Minibinder design against a Chloroflexota mismatch-specific DNA-glycosylase

The target is a mismatch-specific DNA-glycosylase from Chloroflexota.

Target sequence: MNRARNLDVPPTLPDLLVPGLDLVFVGINPGETSARLGHYYANRGNAFWSLLAGSPLVSRGVGPEDDAALARATPLRIGFTDVVKRVETDSSKVETAEIREAAPAFRARLAHATPRAVCFTGARQFDVLFPGERGAWGHQEVDLVGAQIWVIPSTSGRAVAYRGEIAPILEDLAAALGVQRTGMAR

Starting binder sequence: MTKEEILEALQRDFGFSPQVISDLEKELRIAAAITVARQGGSSDEAIEEAEEEILEEILEELRRQ

Backbone model:
Amino acid sequence: MNRARNLDVPPTLPDLLVPGLDLVFVGINPGETSARLGHYYANRGNAFWSLLAGSPLVSRGVGPEDDAALARATPLRIGFTDVVKRVETDSSKVETAEIREAAPAFRARLAHATPRAVCFTGARQFDVLFPGERGAWGHQEVDLVGAQIWVIPSTSGRAVAYRGEIAPILEDLAAALGVQRTGMAR
Amino acid sequence: MTKEEILEALQRDFGFSPQVISDLEKELRIAAAITVARQGGSSDEAIEEAEEEILEEILEELRRQ
Repeated sequence: MNRARNLDVPPTLPDLLVPGLDLVFVGINPGETSARLGHYYANRGNAFWSLLAGSPLVSRGVGPEDDAALARATPLRIGFTDVVKRVETDSSKVETAEIREAAPAFRARLAHATPRAVCFTGARQFDVLFPGERGAWGHQEVDLVGAQIWVIPSTSGRAVAYRGEIAPILEDLAAALGVQRTGMAR
Repeated sequence: MTKEEILEALQRDFGFSPQVISDLEKELRIAAAITVARQGGSSDEAIEEAEEEILEEILEELRRQ
């Protein structure tokens, strides 16, 4: 069965979640490029992978093609999901109501995976799920199904102003999970 | 399956604690009410049906993993 022009984009980007992860990154929804390529944060303009590769969260250079392998990596086992699993290039078109409708399934997926921490790659999905609860970027006072919650600015689009702010947060997150780039202590 | 039966299956098959179930129920009611409102409804019966549909999808998804 041949597809029409726009049907070569899958309807979603499957979660990279398994039990036993240390850390899960959580976006709003998968973009078209990431869904087509089958890898998280795969848009060339997205700073996620360069920030991750420069952080103590991983032990060597990584790119989008490594996303699934991070579940078995050292120093930390890392996974990926989104609150809303619908492909949409412009995340501003994902309405607040749609995020709230997806919340029970999202919570159940995390309750099954039981990560030690989750990191939202943007404030909006956090603010919708935890209205009025966000503090400064980084570690949050509220937990999610027993996991620590961390929030960083979005790594996409006009996020360039936040790059210098994101890197220290990733260092703090690694330390909270028992990893430091220098000294190699927990 | 009823809402109660699905929640019991989640506890039994996936080890969800009572606290996780309680939190899930609260979010479920909100999600179901929003879904029904976007379809133009508001009745408790419609909301309960939407809760069951959402839970059935959750259980099915977790079983596929």

Every structure and outcome described here comes from a model's prediction and has not been measured experimentally.

In this model, F16L appears to leave the binder much worse at binding the target. Phe16, in a binder loop, rests against the target's Ala108, Ala111 and His112. With leucine there, the binder cannot be placed reliably, which suggests that this patch needs the broad, flat face of the phenyl ring.

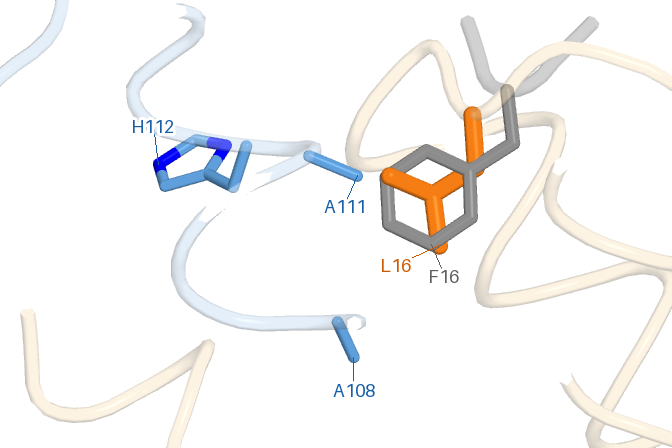
F16L beside target Ala108, Ala111 and His112, with the old side chain gray, the new one orange and target residues blue. Here and below, any dashes link polar atoms that lie close in one sampled model; the text counts only contacts that most of the models share.

T35P, in the binder's second helix, is predicted to favor binding. Thr35 donates a hydrogen bond to the target's Glu101, which proline only grazes. The binder's Ile34 also leaves target Arg100, and its Arg38 lies less closely against Glu101 while keeping their salt bridge. These losses do not explain the gain, though proline may alter the helix's local shape. This variant becomes the parent.

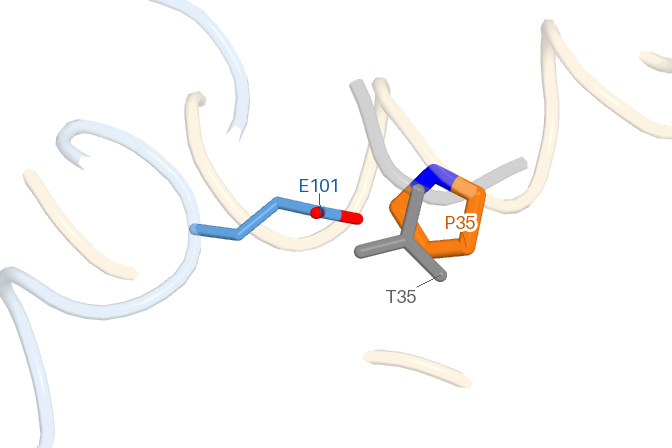
T35P beside target Glu101.

Introduced into the binder, F16H gives a predicted affinity that is severely compromised. The model finds no dependable binding arrangement. Histidine keeps a flat ring, but one that is smaller and more polar than phenylalanine's, probably a poor cover for the methyl groups of target Ala108 and Ala111.

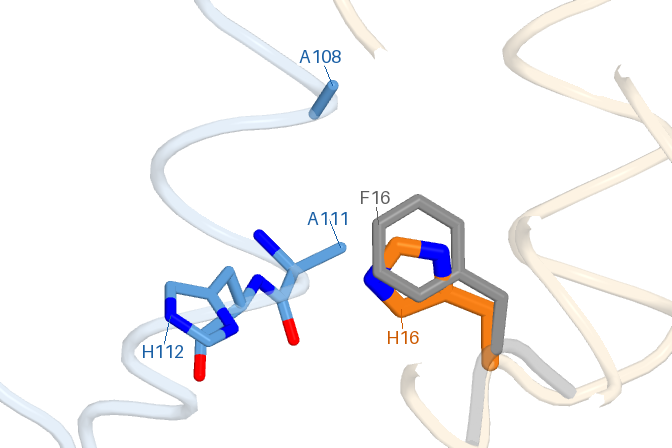
F16H, laid onto the parent's pose, with target Ala108, Ala111 and His112.

With A31H, binding is expected to decrease sharply relative to the parent. Ala31, in the binder's second helix, sits against target Glu101 and Pro104, and the histidine variant has no reliable placement. An imidazole ring probably does not fit where a methyl group lets the helices approach closely.

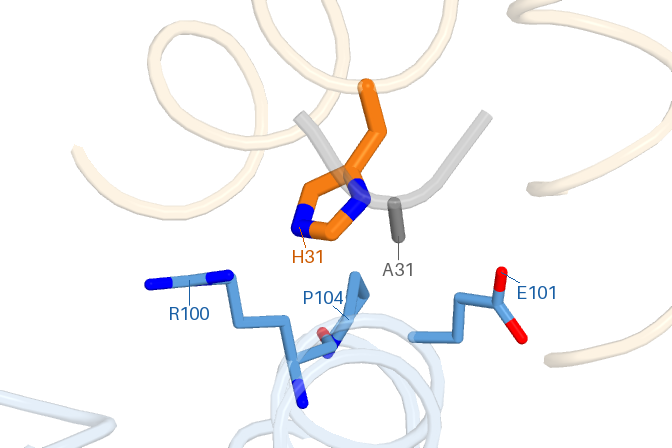
A31H with target Arg100, Glu101 and Pro104.

The R38M variant is predicted to be a worse binder than the parent. Arg38, further along the second helix, forms a salt bridge with target Glu101, whereas uncharged methionine makes no lasting contact. The binder's Glu27 also shifts its packing from target Arg107 toward Ala103 and Pro104. The lost charge pair is the likeliest cause of the decline.

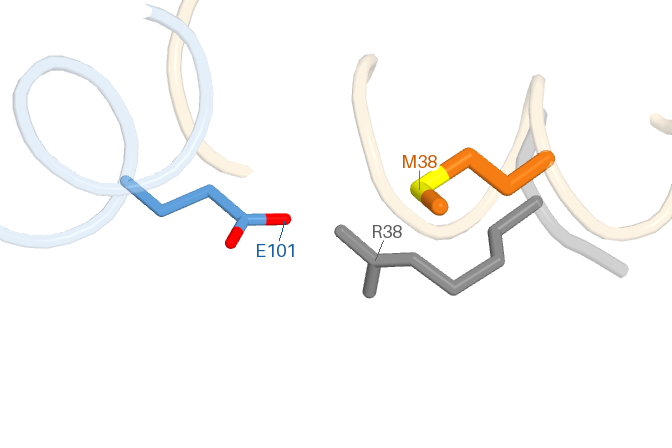
R38M beside target Glu101.

A31T appears in the model to leave the binder far worse at binding. The snug fit of Ala31 against target Glu101 and Pro104 gives way to an uncertain placement. Threonine is much smaller than histidine, but it branches right beside the backbone, so even this much bulk may crowd the site.

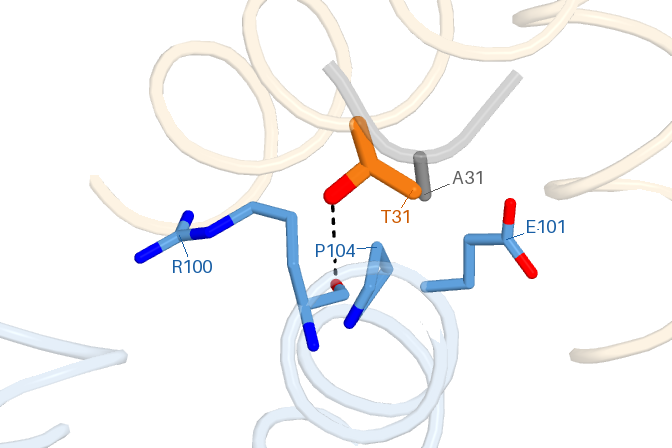
A31T with target Arg100, Glu101 and Pro104.

E27Y, in the second helix, has a roughly neutral predicted influence on binding. Glu27 lies against target Arg107 and forms a salt bridge with it. Tyrosine still leans on Arg107 but trades the bridge for a hydrogen bond to the backbone of target Leu129, which may compensate. Elsewhere, binder Ile34 regains target Arg100, and binder Asp23 no longer nestles against Arg107. The parent keeps Glu27.

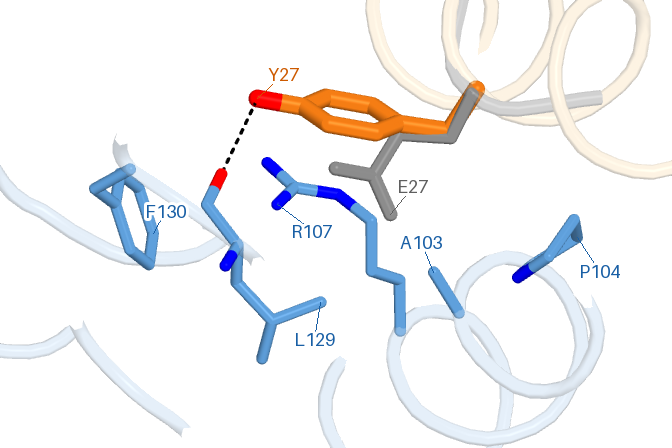
E27Y with target Ala103, Pro104, Arg107, Leu129 and Phe130.

The replacement A31S gives a computed affinity that is reduced. Like alanine, serine touches target Pro104, but it exchanges the Glu101 contact for a hydrogen bond to the backbone of target Arg100. Binder Glu27 picks up target Ala103 and Pro104, and binder Ile34 reaches Arg100, while binder Asp23 loses its packing and salt bridge with target Arg107. Serine costs less than histidine or threonine, consistent with a tight site best suited to a small nonpolar group.

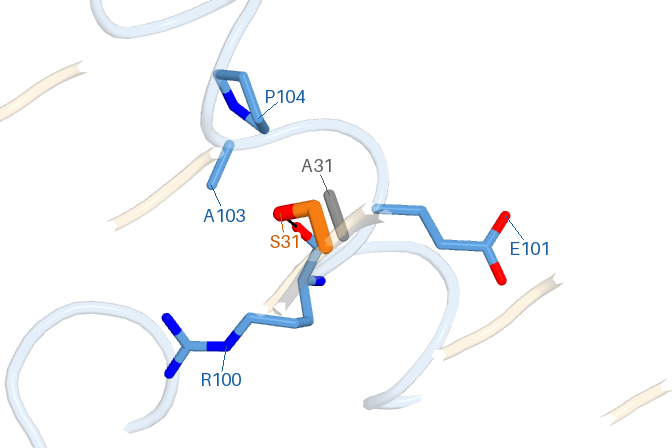
A31S with target Arg100, Glu101, Ala103 and Pro104.

Once L28E is made, binding is expected to fall far below that of the parent. Leu28, in the second helix, covers the ring of target Pro104, and with glutamate the model cannot settle on a complex. Burying a carboxylate against a nonpolar ring, with no compensating charge, is probably costly.

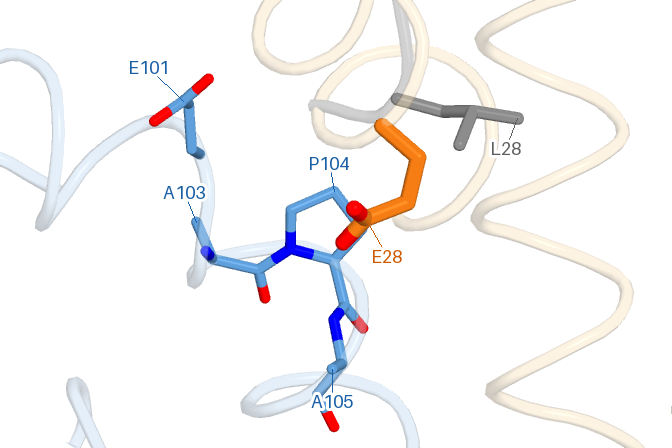
L28E, laid onto the parent's pose, with target Glu101, Ala103, Pro104 and Ala105.

The E27A variant is modelled as a much worse binder than the parent. Alanine can supply neither the reach nor the charge that Glu27 offers target Arg107, and the binder's position becomes uncertain. Since tyrosine is tolerated, the need seems to be for a side chain that engages Arg107 and makes a polar interaction, whether or not it is charged.

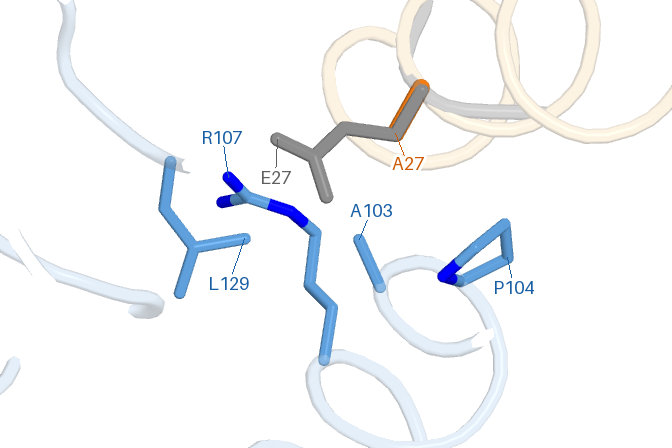
E27A, laid onto the parent's pose, with target Ala103, Pro104, Arg107 and Leu129.

In this model, I34K appears to weaken binding greatly. Ile34, in the second helix, lies against target Ala97 and Glu101. Lysine keeps only the Ala97 contact and forms no salt bridge with Glu101 despite the opposite charge. The branched hydrocarbon of isoleucine probably fills this space better than a flexible, charged chain.

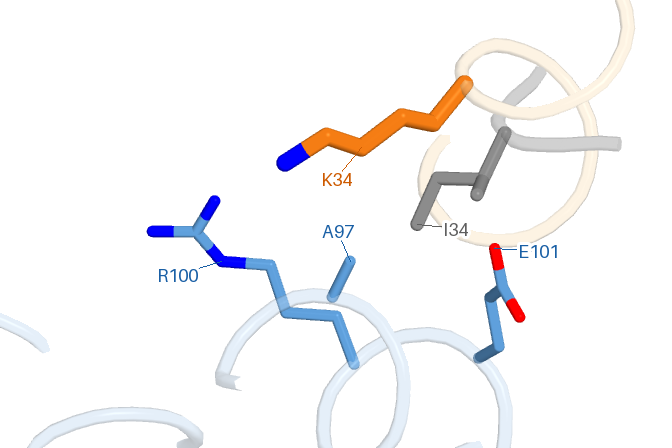
I34K with target Ala97, Arg100 and Glu101.

I58M, in the binder's third helix, is predicted to disfavor binding strongly. Ile58 fits against target Pro104 and Ala105, while the methionine variant yields no trustworthy arrangement. Both side chains are hydrophobic, so the longer, more flexible shape of methionine is the likely problem.

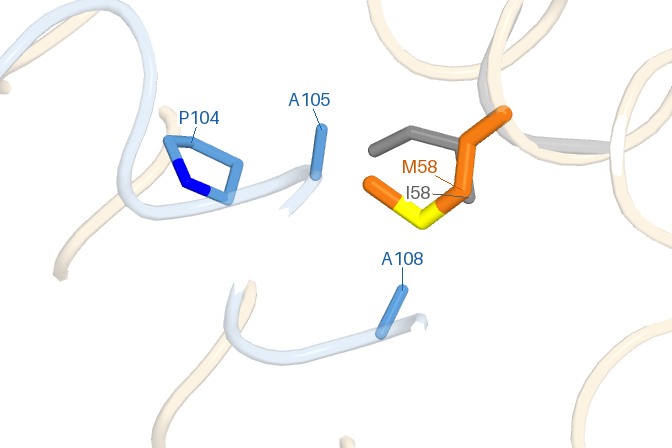
I58M, laid onto the parent's pose, with target Pro104, Ala105 and Ala108.

Introduced into the binder's loop, F16Y gives a computed affinity that is greatly diminished. Tyrosine keeps phenylalanine's contacts with target Ala108 and Ala111 and adds a hydrogen bond to the Ala108 backbone, but loses target His112. Accommodating the hydroxyl may shift the ring unfavorably. Together with leucine and histidine, this points to a preference for a wholly nonpolar aromatic ring.

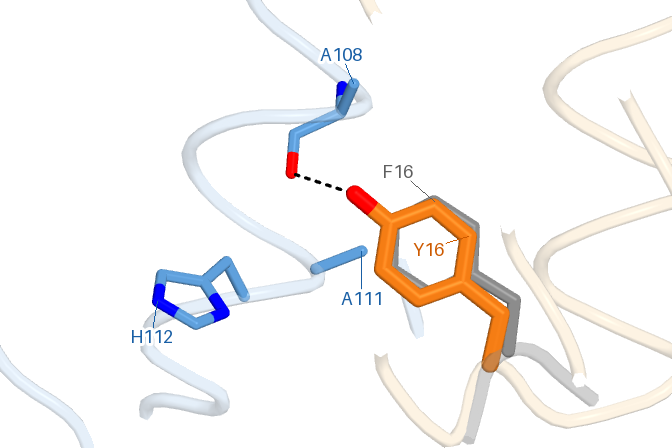
F16Y with target Ala108, Ala111 and His112.

With L28I, binding is expected to drop steeply relative to the parent. Isoleucine touches target Pro104 just as leucine does. Binder Val20 and Leu62 even gain contacts with target Ala111 and Ala108, respectively, and binder Glu61 forms a salt bridge with target Arg109. The contacts do not account for the loss, although branching beside the backbone may disturb the helix or its fit.

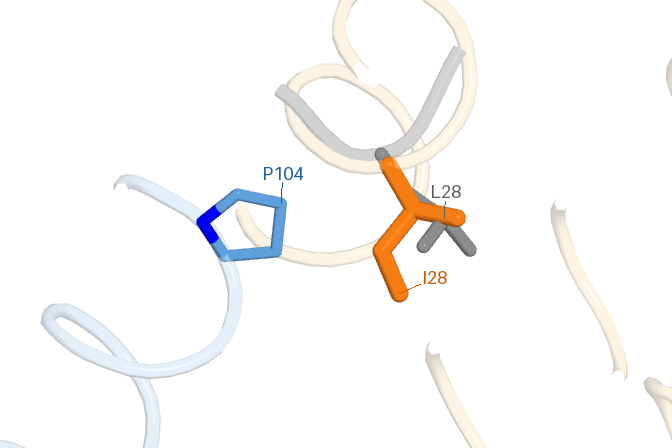
L28I beside target Pro104.

The E27D variant is predicted to be a better binder than the parent. Aspartate keeps glutamate's packing and salt bridge with target Arg107 and also touches target Ala103 and Pro104. Binder Ile30 gains target Arg100 and binder Ile54 gains Pro104, while binder Phe16 loses target His112. The shorter acid may let the binder sit closer around Pro104 without giving up the charge pair. This variant, carrying T35P and E27D, becomes the parent.

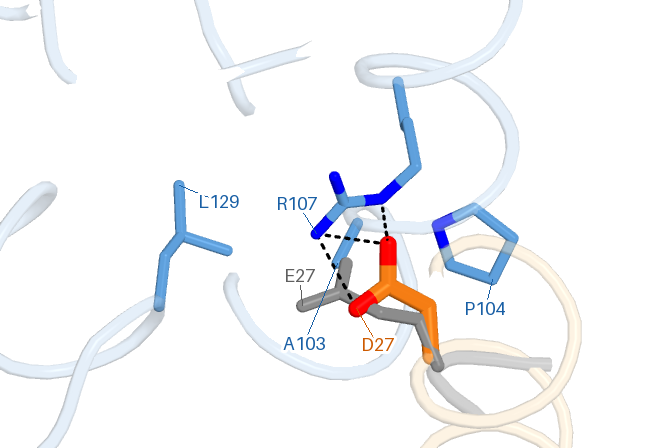
E27D with target Ala103, Pro104, Arg107 and Leu129.

E25R appears in the model to leave the binder better at binding the target. Neither glutamate nor arginine at this second-helix position keeps up any contact with the target, so the interface offers no explanation. A positive charge might ease repulsion among the binder's many glutamates. The replacement is carried forward.

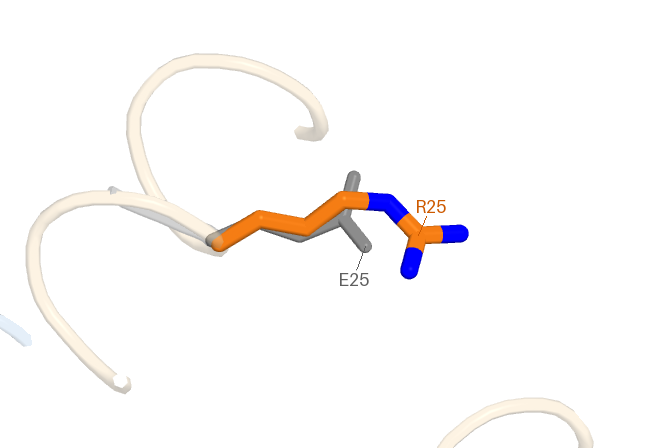
E25R, with no target residue close enough to be drawn.

The best design overall combines T35P, E27D and E25R. It is predicted to bind far better than the starting design, and its interface is modelled with confidence.

Final binder sequence: MTKEEILEALQRDFGFSPQVISDLRKDLRIAAAIPVARQGGSSDEAIEEAEEEILEEILEELRRQ

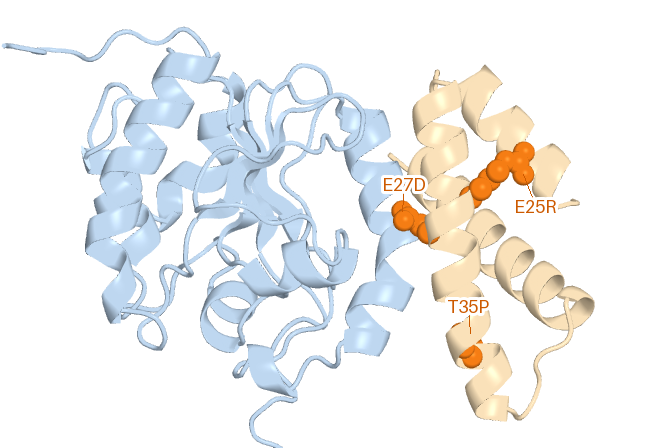
The final complex, with the target pale blue, the binder pale orange and the side chains that differ from the start as orange spheres.

The predictions favor a binder that fits closely along the target's helical stretch from Ala97 to His112. Target Pro104 is the center, surrounded by binder Leu24, Asp27, Leu28, Ala31, Ile54 and Ile58. Shape appears to matter here as much as hydrophobicity, with leucine preferred at binder position 28, isoleucine at 58 and alanine at 31. Toward one end, binder Phe16 supplies a nonpolar aromatic ring for target Ala108 and Ala111, supported by binder Val20 against target Ala111 and Val145 and by binder Phe14 and Leu62 against target His112. Toward the other, binder Ile30 meets target Arg100, and the branched, nonpolar Ile34 covers target Ala97, Arg100 and Glu101.

Complementary charges flank this center. Target Arg107 pairs with binder Asp23 and Asp27, with aspartate the most favored of the residues tried at 27, and target Glu101 pairs with binder Arg38. The predictions also favor proline at binder position 35 and arginine at 25, for reasons the contacts leave open. They argue against anything larger than alanine at 31, a charge at 28 or 34, cutting 27 back to a methyl group, removing the charge at 38, and even conservative replacements of Phe16, Leu28 or Ile58. A new hydrogen bond or salt bridge does not by itself signal better predicted binding at this site.